Side-chain changes in a minibinder against protein N-terminal glutamine amidohydrolase

The starting design is a 68-residue minibinder, and how it sits on its target is uncertain, since modeling settles on no reliable placement. That target is protein N-terminal glutamine amidohydrolase from Percomorphaceae. All structures and binding effects here are computed estimates, untested at the bench.

Starting binder: NEKPIKIYENMSDDEKKEFEKFAKSYMKENAGFDLDDDDSDFSDDDLALIEIYWMQALKIFIIIKGLN

Target: MAGHSHGLYTCSSLGSVLVLARFCSASVCSEENVWHLCSWFRSEAEVQLQELYVLFISNHHRTVPLWRQKSARGDLPVVWDYHVVLLWSRPSLDPLIFDLDSVLDFPCSLQEYTTQALRSDQDLNPQYHRLIRVIPADLFLQKFSSDRSHMKKPDGTWTMPPPSYPPIQTQETSTNLELFIQMKQDQGLGQVHSLQNFITRFSQDPNQS

Folding the sequences together gives this model.
Amino acid sequence: MAGHSHGLYTCSSLGSVLVLARFCSASVCSEENVWHLCSWFRSEAEVQLQELYVLFISNHHRTVPLWRQKSARGDLPVVWDYHVVLLWSRPSLDPLIFDLDSVLDFPCSLQEYTTQALRSDQDLNPQYHRLIRVIPADLFLQKFSSDRSHMKKPDGTWTMPPPSYPPIQTQETSTNLELFIQMKQDQGLGQVHSLQNFITRFSQDPNQS
Amino acid sequence: NEKPIKIYENMSDDEKKEFEKFAKSYMKENAGFDLDDDDSDFSDDDLALIEIYWMQALKIFIIIKGLN
């Protein structure tokens, strides 16, 4: 994708990082890695699945900046077409984010992930504003299926090496990845939030009594 | 990173036993490494990944068990 002349930030922002930002496709299958993490929590950990949510981070343009990524150049953001992380919304504790591609701690607090990795939409051009599809982990485990066709070039070769584990499939369909990536409110599973509404929904008030 | 390792070093023998089982399960599910395979010739790249997944498992174990 050509990123000609478009700054990451609004015209009122003096810092344009588009030329320096790394654009990445999510060919490493963050969704499948997160599926296995959820599956493992279900079978091996004492964590209740009702506390776990899968987050598809994207937007209508499939151009979401995320900072503090392993594949970034220095302190610059990576611009993903979509990116998938796990949220653990713990009772009475700061929620935790599991981002396998981040240089932040694994896991890290939602507060740290919000300030360091997601950052604000306020100064970003609208095409980079983040939407988050929030899916209960048990629903994701039940419904998610992928044949990895999105990872193949027209000549049938892989754009990036696929994960070593087999594709995740259900009897219902060979792939439904697009239902999770697309951000239309009335389509797909779970709920789609603006970044601000997502933060509002999951930030814990430490003063509960 | 030094804090999780210090917590591990201070674990009881029973806690370490429990963690090793936890970590083996984690690596098998999330990375495809079966550490119970008695004929394991891991490459240097495999060993680096094993260390990463071991540390991930340790951090999760500490959180779940509420260890300091």

Every change is in the binder. Each mutant is built on and compared with the baseline, meaning the best design so far.

1. The change p.Tyr26Phe removes a hydroxyl from helix 2, where the tyrosine has no assignable contacts. The predicted grip on the target tightens greatly, and this becomes the baseline. The binder now has a defined placement, with Phe26 against target Trp40. A less polar ring plausibly settles more easily beside the indole, at least in this sequence background.

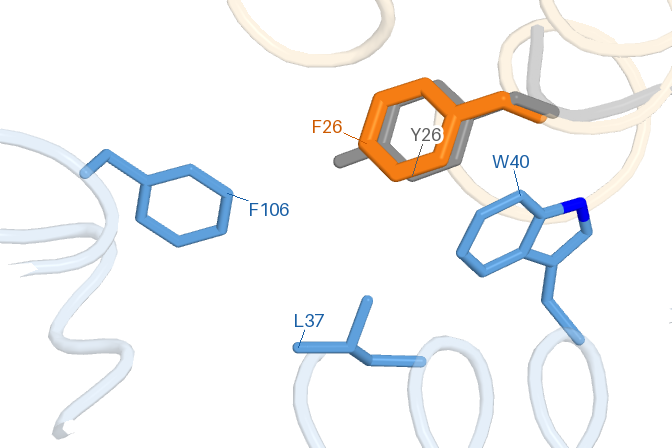
The p.Tyr26Phe site, with the old side chain gray, the new one orange, and target Leu37, Trp40 and Phe106 blue. Dashes in these pictures mark polar contacts in a single prediction; some don't hold up in repeat predictions, and the text doesn't count them.

2. In helix 3, p.Lys59Arg replaces a lysine that only grazes target Asp105 and Phe106. In silico, this should raise affinity, so it is carried forward. Arg59 rests on target Asp105 and forms a salt bridge with it, probably helped by its broad guanidinium group. Binder Phe22 and Ile64 also gain contact with target Glu44 and Glu46, respectively, while binder Ser25 loses its hydrogen bond to that Glu44.

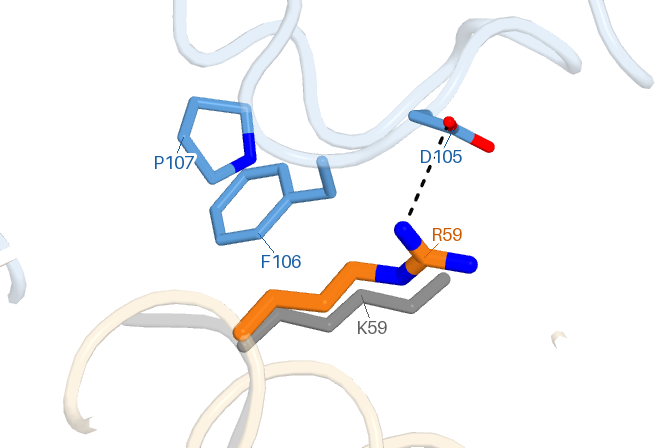
The change p.Lys59Arg beside target Asp105, Phe106 and Pro107.

3. The pair p.Phe26Trp/p.Ile64Met alters the ring on target Trp40 and a helix 3 isoleucine lying against target Glu46, Val47 and Trp88. This one goes down as a large predicted regression from the baseline. No reliable placement remains. The bulkier ring or the more flexible methionine could be responsible, and their effects cannot be separated.

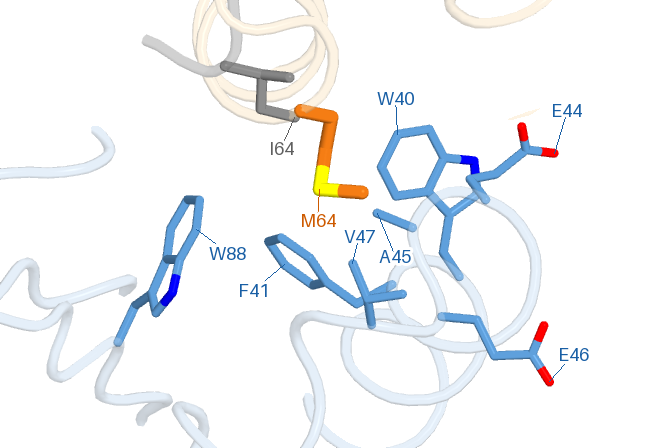
The p.Ile64Met site, with target residues including Glu46, Val47 and Trp88.

4. The change p.Ile63Val shortens a helix 3 residue that touches target Leu96 and Pro107. With it in place, predicted binding falls, so Ile63 stays. Valine contacts target Trp88 and Leu96 but no longer Pro107, suggesting that isoleucine's extra carbon helps span the gap between the target's strand and loop.

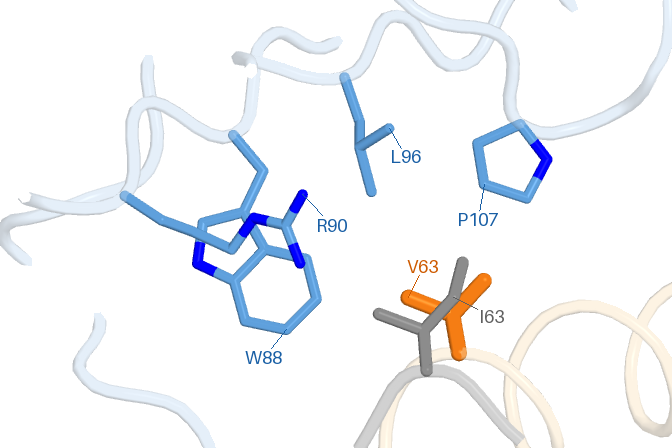
The change p.Ile63Val among target Trp88, Arg90, Leu96 and Pro107.

5. At the same position, p.Ile63Leu keeps the size but moves the branch of the side chain facing target Leu96 and Pro107. The modeled interface is plausibly less stable, and the baseline stands. Leucine touches the same two residues, so the contacts alone do not explain the loss. Finer differences in shape may matter.

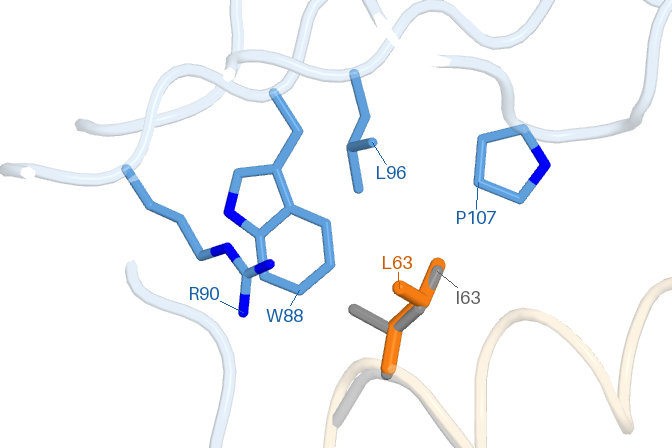
The change p.Ile63Leu among target Trp88, Arg90, Leu96 and Pro107.

6. Next door, p.Ile64Leu makes the same swap against target Glu46, Val47 and Trp88. The computed grip loosens sharply, so Ile64 is retained. Of those three partners, leucine keeps only Trp88, and binder Ser25 replaces Phe22 at target Glu44. Branching close to the backbone seems to let isoleucine fit the target loop in a way its isomer cannot.

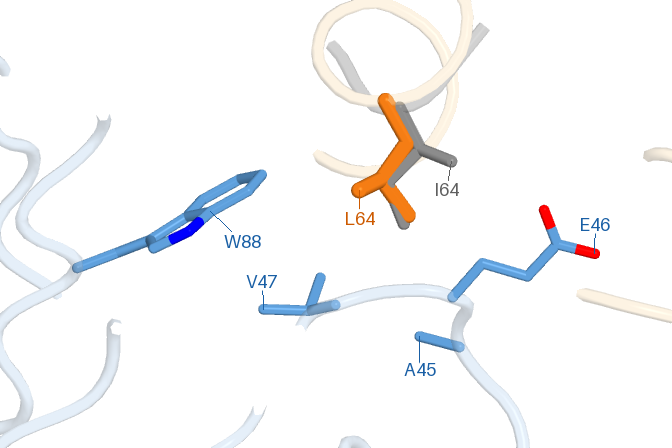
The change p.Ile64Leu with target Ala45, Glu46, Val47 and Trp88.

7. The pair p.Asn30Glu/p.Ile60Val spans helices 2 and 3. Asn30 touches target Leu37 and hydrogen-bonds to its backbone, while Ile60 sits against target Trp40, Phe41 and Phe98. In silico, the pair should lower affinity greatly, and neither change is kept. Glu30 retains the backbone bond but now leans on target Asn33, and Val60 misses target Phe98. An underfilled aromatic pocket, the added charge, or both could account for it.

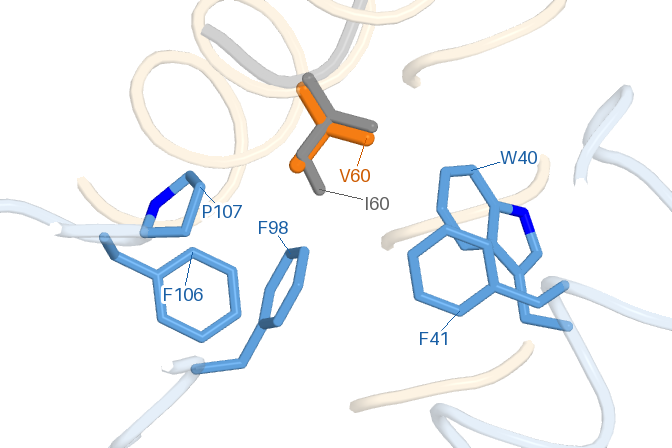
The p.Ile60Val site, with target residues including Trp40, Phe41 and Phe98.

8. The change p.Phe26Ile trades the ring on target Trp40 for a branched aliphatic group. The prediction is a large step back from the baseline. The binder no longer docks in a dependable way, so hydrophobicity alone appears insufficient here. A flat ring probably suits the tryptophan better.

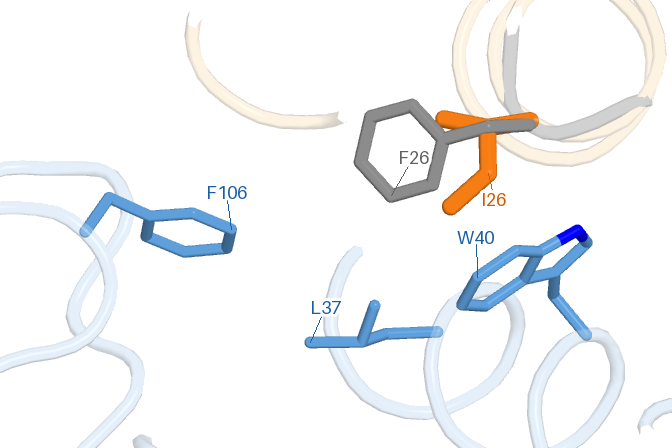
The p.Phe26Ile mutant laid onto the earlier pose, with target Leu37, Trp40 and Phe106.

9. The pair p.Phe26Tyr/p.Arg59Asn restores the hydroxyl on the ring at target Trp40 and replaces the arginine paired with target Asp105. With both in place, predicted binding rises, giving a new baseline. Tyr26 touches target Leu37 as well as Trp40, and Asn59 hydrogen-bonds to the backbone of target Phe106. Neither change can take sole credit. Given mutant 1, tyrosine's value may depend on what occupies position 59.

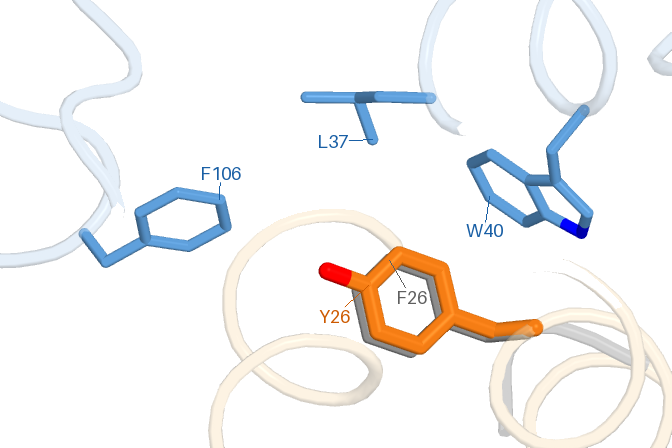
The p.Phe26Tyr site with target Leu37, Trp40 and Phe106.

10. The pair p.Asn59Lys/p.Lys65Asn exchanges two helix 3 residues, one bonded to the backbone of target Phe106 and the other salt-bridged to target Glu46. The modeled interface is plausibly far less stable, and both changes are dropped. The binder's position becomes uncertain. Losing two polar anchors is a reasonable explanation, and this mutant also recreates the Tyr26 and Lys59 combination of the unsettled starting design.

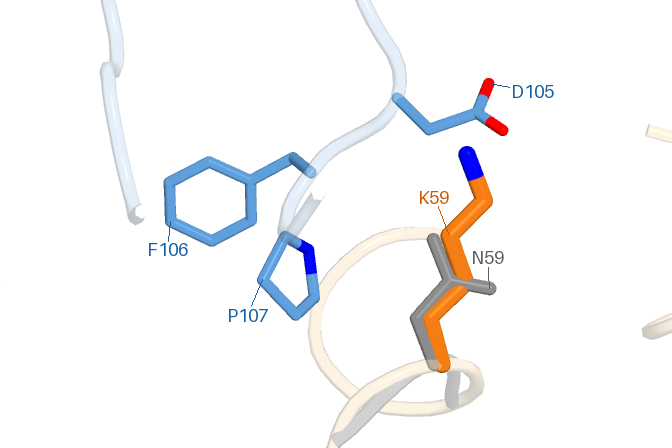
The p.Asn59Lys site laid onto the earlier pose, with target Asp105, Phe106 and Pro107.

11. The pair p.Ile60Val/p.Ile64Gln trims the residue on target Trp40, Phe41 and Phe98 and makes the one on target Glu46, Val47 and Trp88 polar. The predicted grip loosens greatly, so both isoleucines stay. The binder adopts a different pose in which neither new residue keeps a consistent contact. Weakening two hydrophobic anchors together may release this face of helix 3.

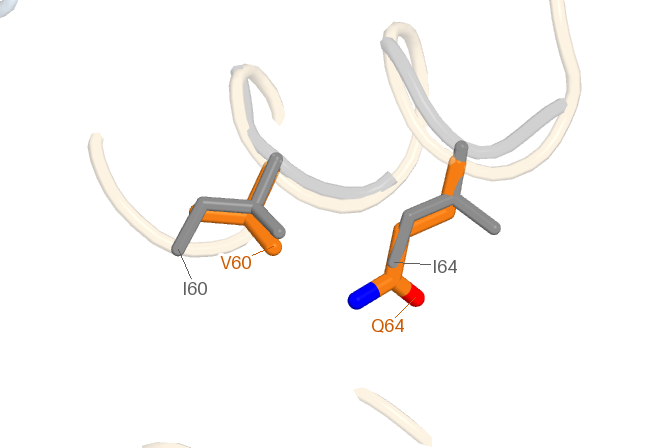
The p.Ile60Val/p.Ile64Gln sites, with the old binder laid onto the new pose and no target residue near enough to draw.

12. The change p.Asn30Tyr puts a large ring where asparagine touches target Leu37 and bonds to its backbone. In silico, affinity should drop steeply, and the baseline is unchanged. Tyr30 reaches target Asn33, His36, Leu37 and Leu100, but the backbone bond is gone. Binder Tyr26 also loses its packing against target Leu37, as does binder Glu29 against target His36. The ring may be gaining contacts at its neighbors' expense.

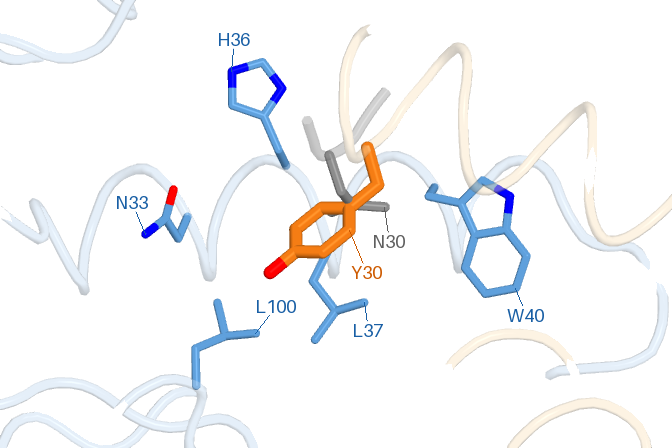
The change p.Asn30Tyr with target Asn33, His36, Leu37, Trp40 and Leu100.

13. The change p.Phe22Ala removes a helix 2 ring resting on target Trp40 and Glu44. This registers as essentially no predicted change from the baseline, which keeps Phe22. Alanine only brushes target Trp40, and binder Asn30 loses its packing against target Leu37. The ring apparently contributes little overall, despite lying in the interface.

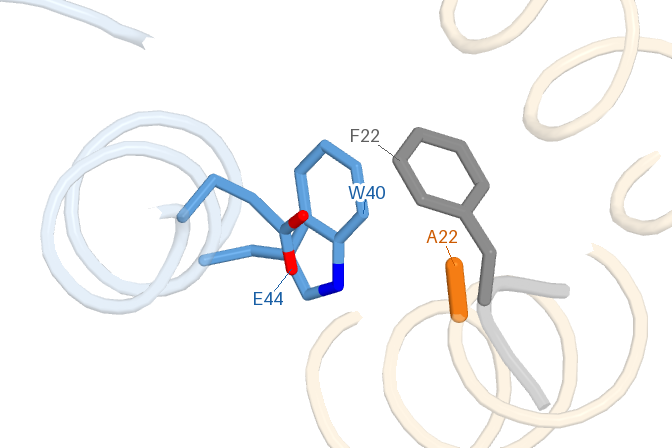
The change p.Phe22Ala beside target Trp40 and Glu44.

14. The pair p.Glu29Phe/p.Asn30Met makes two helix 2 residues hydrophobic. Glu29 hydrogen-bonds to target His36 and Ser39 and lies against His36 and Trp40, while Asn30 holds target Leu37. With the pair in place, computed binding rises, and it becomes the baseline. Phe29 covers target Ser39, Trp40 and Ser43, and its backbone bonds to target His36. Met30 nestles against target His36, Leu37 and Leu100. Together, they may bury enough surface to outweigh the lost polar bonds.

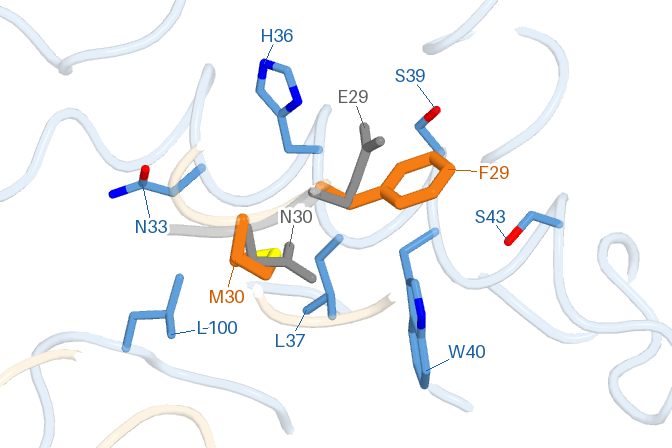
The pair p.Glu29Phe/p.Asn30Met, with target residues including His36, Leu37, Trp40 and Leu100.

15. The pair p.Phe22Met/p.Phe29Glu replaces two rings, one on target Trp40 and Glu44 and the other on target Ser39, Trp40 and Ser43. The modeled interface is plausibly about as stable as before, so the baseline stands. Met22 keeps target Trp40, Glu29 regains its hydrogen bonds to target His36 and Ser39, and binder Glu18 comes near the like-charged target Glu46. This hints that Met30 matters more than Phe29 in mutant 14, though it is not a clean test.

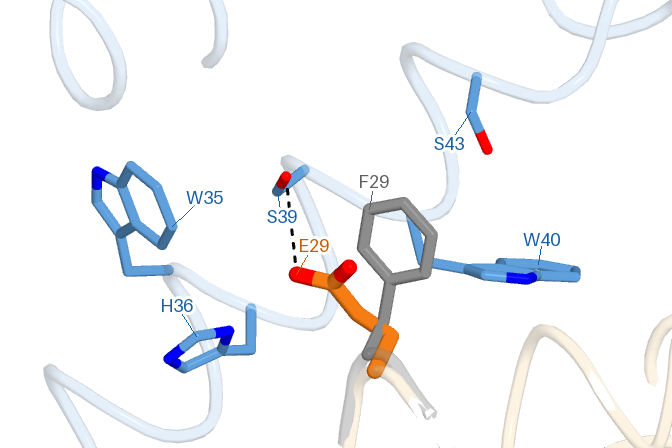
The p.Phe29Glu site, with target residues including His36, Ser39 and Trp40.

16. The pair p.Gln56Phe/p.Asn59Phe adds two rings to helix 3, where Gln56 leans on target Phe106 and Asn59 bonds to that residue's backbone. The predicted grip loosens drastically, and the pair is discarded. No trustworthy pose emerges. A phenylalanine side chain cannot supply that hydrogen bond, and two rings may crowd the target loop, though either change could dominate.

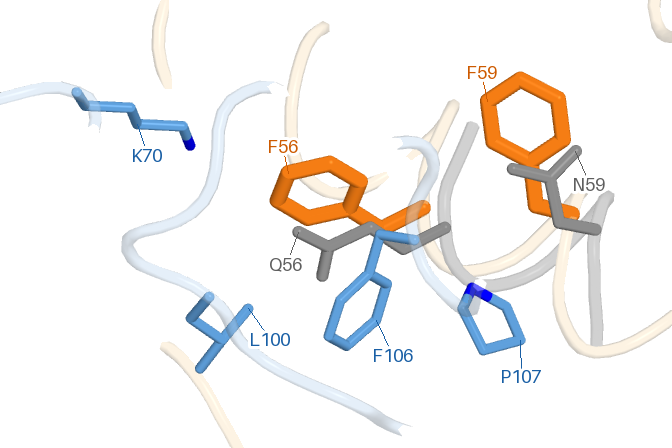
The pair p.Gln56Phe/p.Asn59Phe with target Lys70, Leu100, Phe106 and Pro107.

17. The change p.Ile60Leu reshapes the residue against target Trp40, Phe41 and Phe98. In silico, it should lower affinity greatly, so Ile60 stays. Leucine keeps all three partners, but helix 2 contacts rearrange. Binder Phe22 leaves target Glu44, binder Tyr26 leaves target Leu37, and binder Phe29 loses its backbone bond to target His36. New contacts from binder Ser25 and Phe29 apparently fail to compensate. The branch position may govern how the neighboring helix sits.

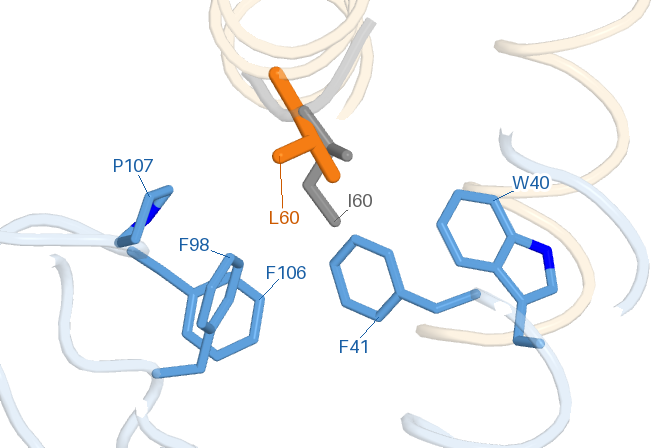
The change p.Ile60Leu, with target residues including Trp40, Phe41 and Phe98.

18. The change p.Met30Arg puts a charge where methionine meets target His36, Leu37 and Leu100. It counts as a large predicted regression, and the baseline keeps Met30. Arginine only skims target Leu100, and the other helix 2 contacts shift as in mutant 17. This leucine-lined patch probably offers little to repay stripping water from a charged group.

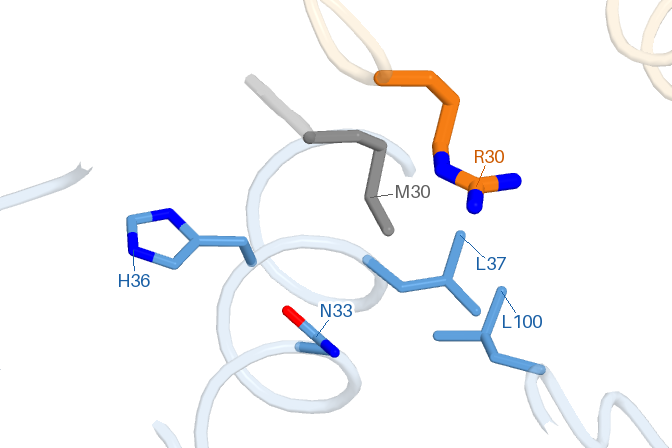
The change p.Met30Arg with target Asn33, His36, Leu37 and Leu100.

The best design overall is mutant 14, which differs from the start by p.Glu29Phe/p.Asn30Met/p.Lys59Asn, position 26 having returned to tyrosine. It has a confidently modeled interface and is predicted to bind far better than the start.

Final binder: NEKPIKIYENMSDDEKKEFEKFAKSYMKFMAGFDLDDDDSDFSDDDLALIEIYWMQALNIFIIIKGLN

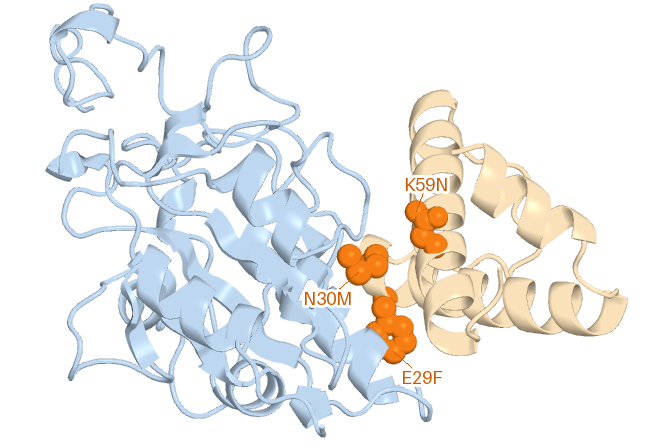
The whole final complex, with the target pale blue, the binder pale orange, and side chains that differ from the start as orange spheres.

Against this target, the predictions favor two binder helices gathered around target Trp40. On helix 3, they favor isoleucine at three positions: 60 against target Trp40, Phe41 and Phe98; 63 against target Trp88, Leu96 and Pro107; and 64 against target Glu46 and Val47. Polar residues flank this core, with binder Gln56 on target Phe106, binder Asn59 bonded to that residue's backbone, and binder Lys65 paired with target Glu46. Their individual contributions are not isolated. Arginine at 59 also improves on lysine when position 26 is phenylalanine.

On helix 2, the predictions favor a six-membered aromatic ring at 26, phenylalanine or tyrosine depending on background, and a flexible, nonpolar methionine at 30. Positions 22 and 29 appear more forgiving. They argue against leucine at 60, 63 or 64, valine at 63, isoleucine at 26, tyrosine or arginine at 30, and paired phenylalanines at 56 and 59. At the core positions, shape seems to matter as much as hydrophobicity.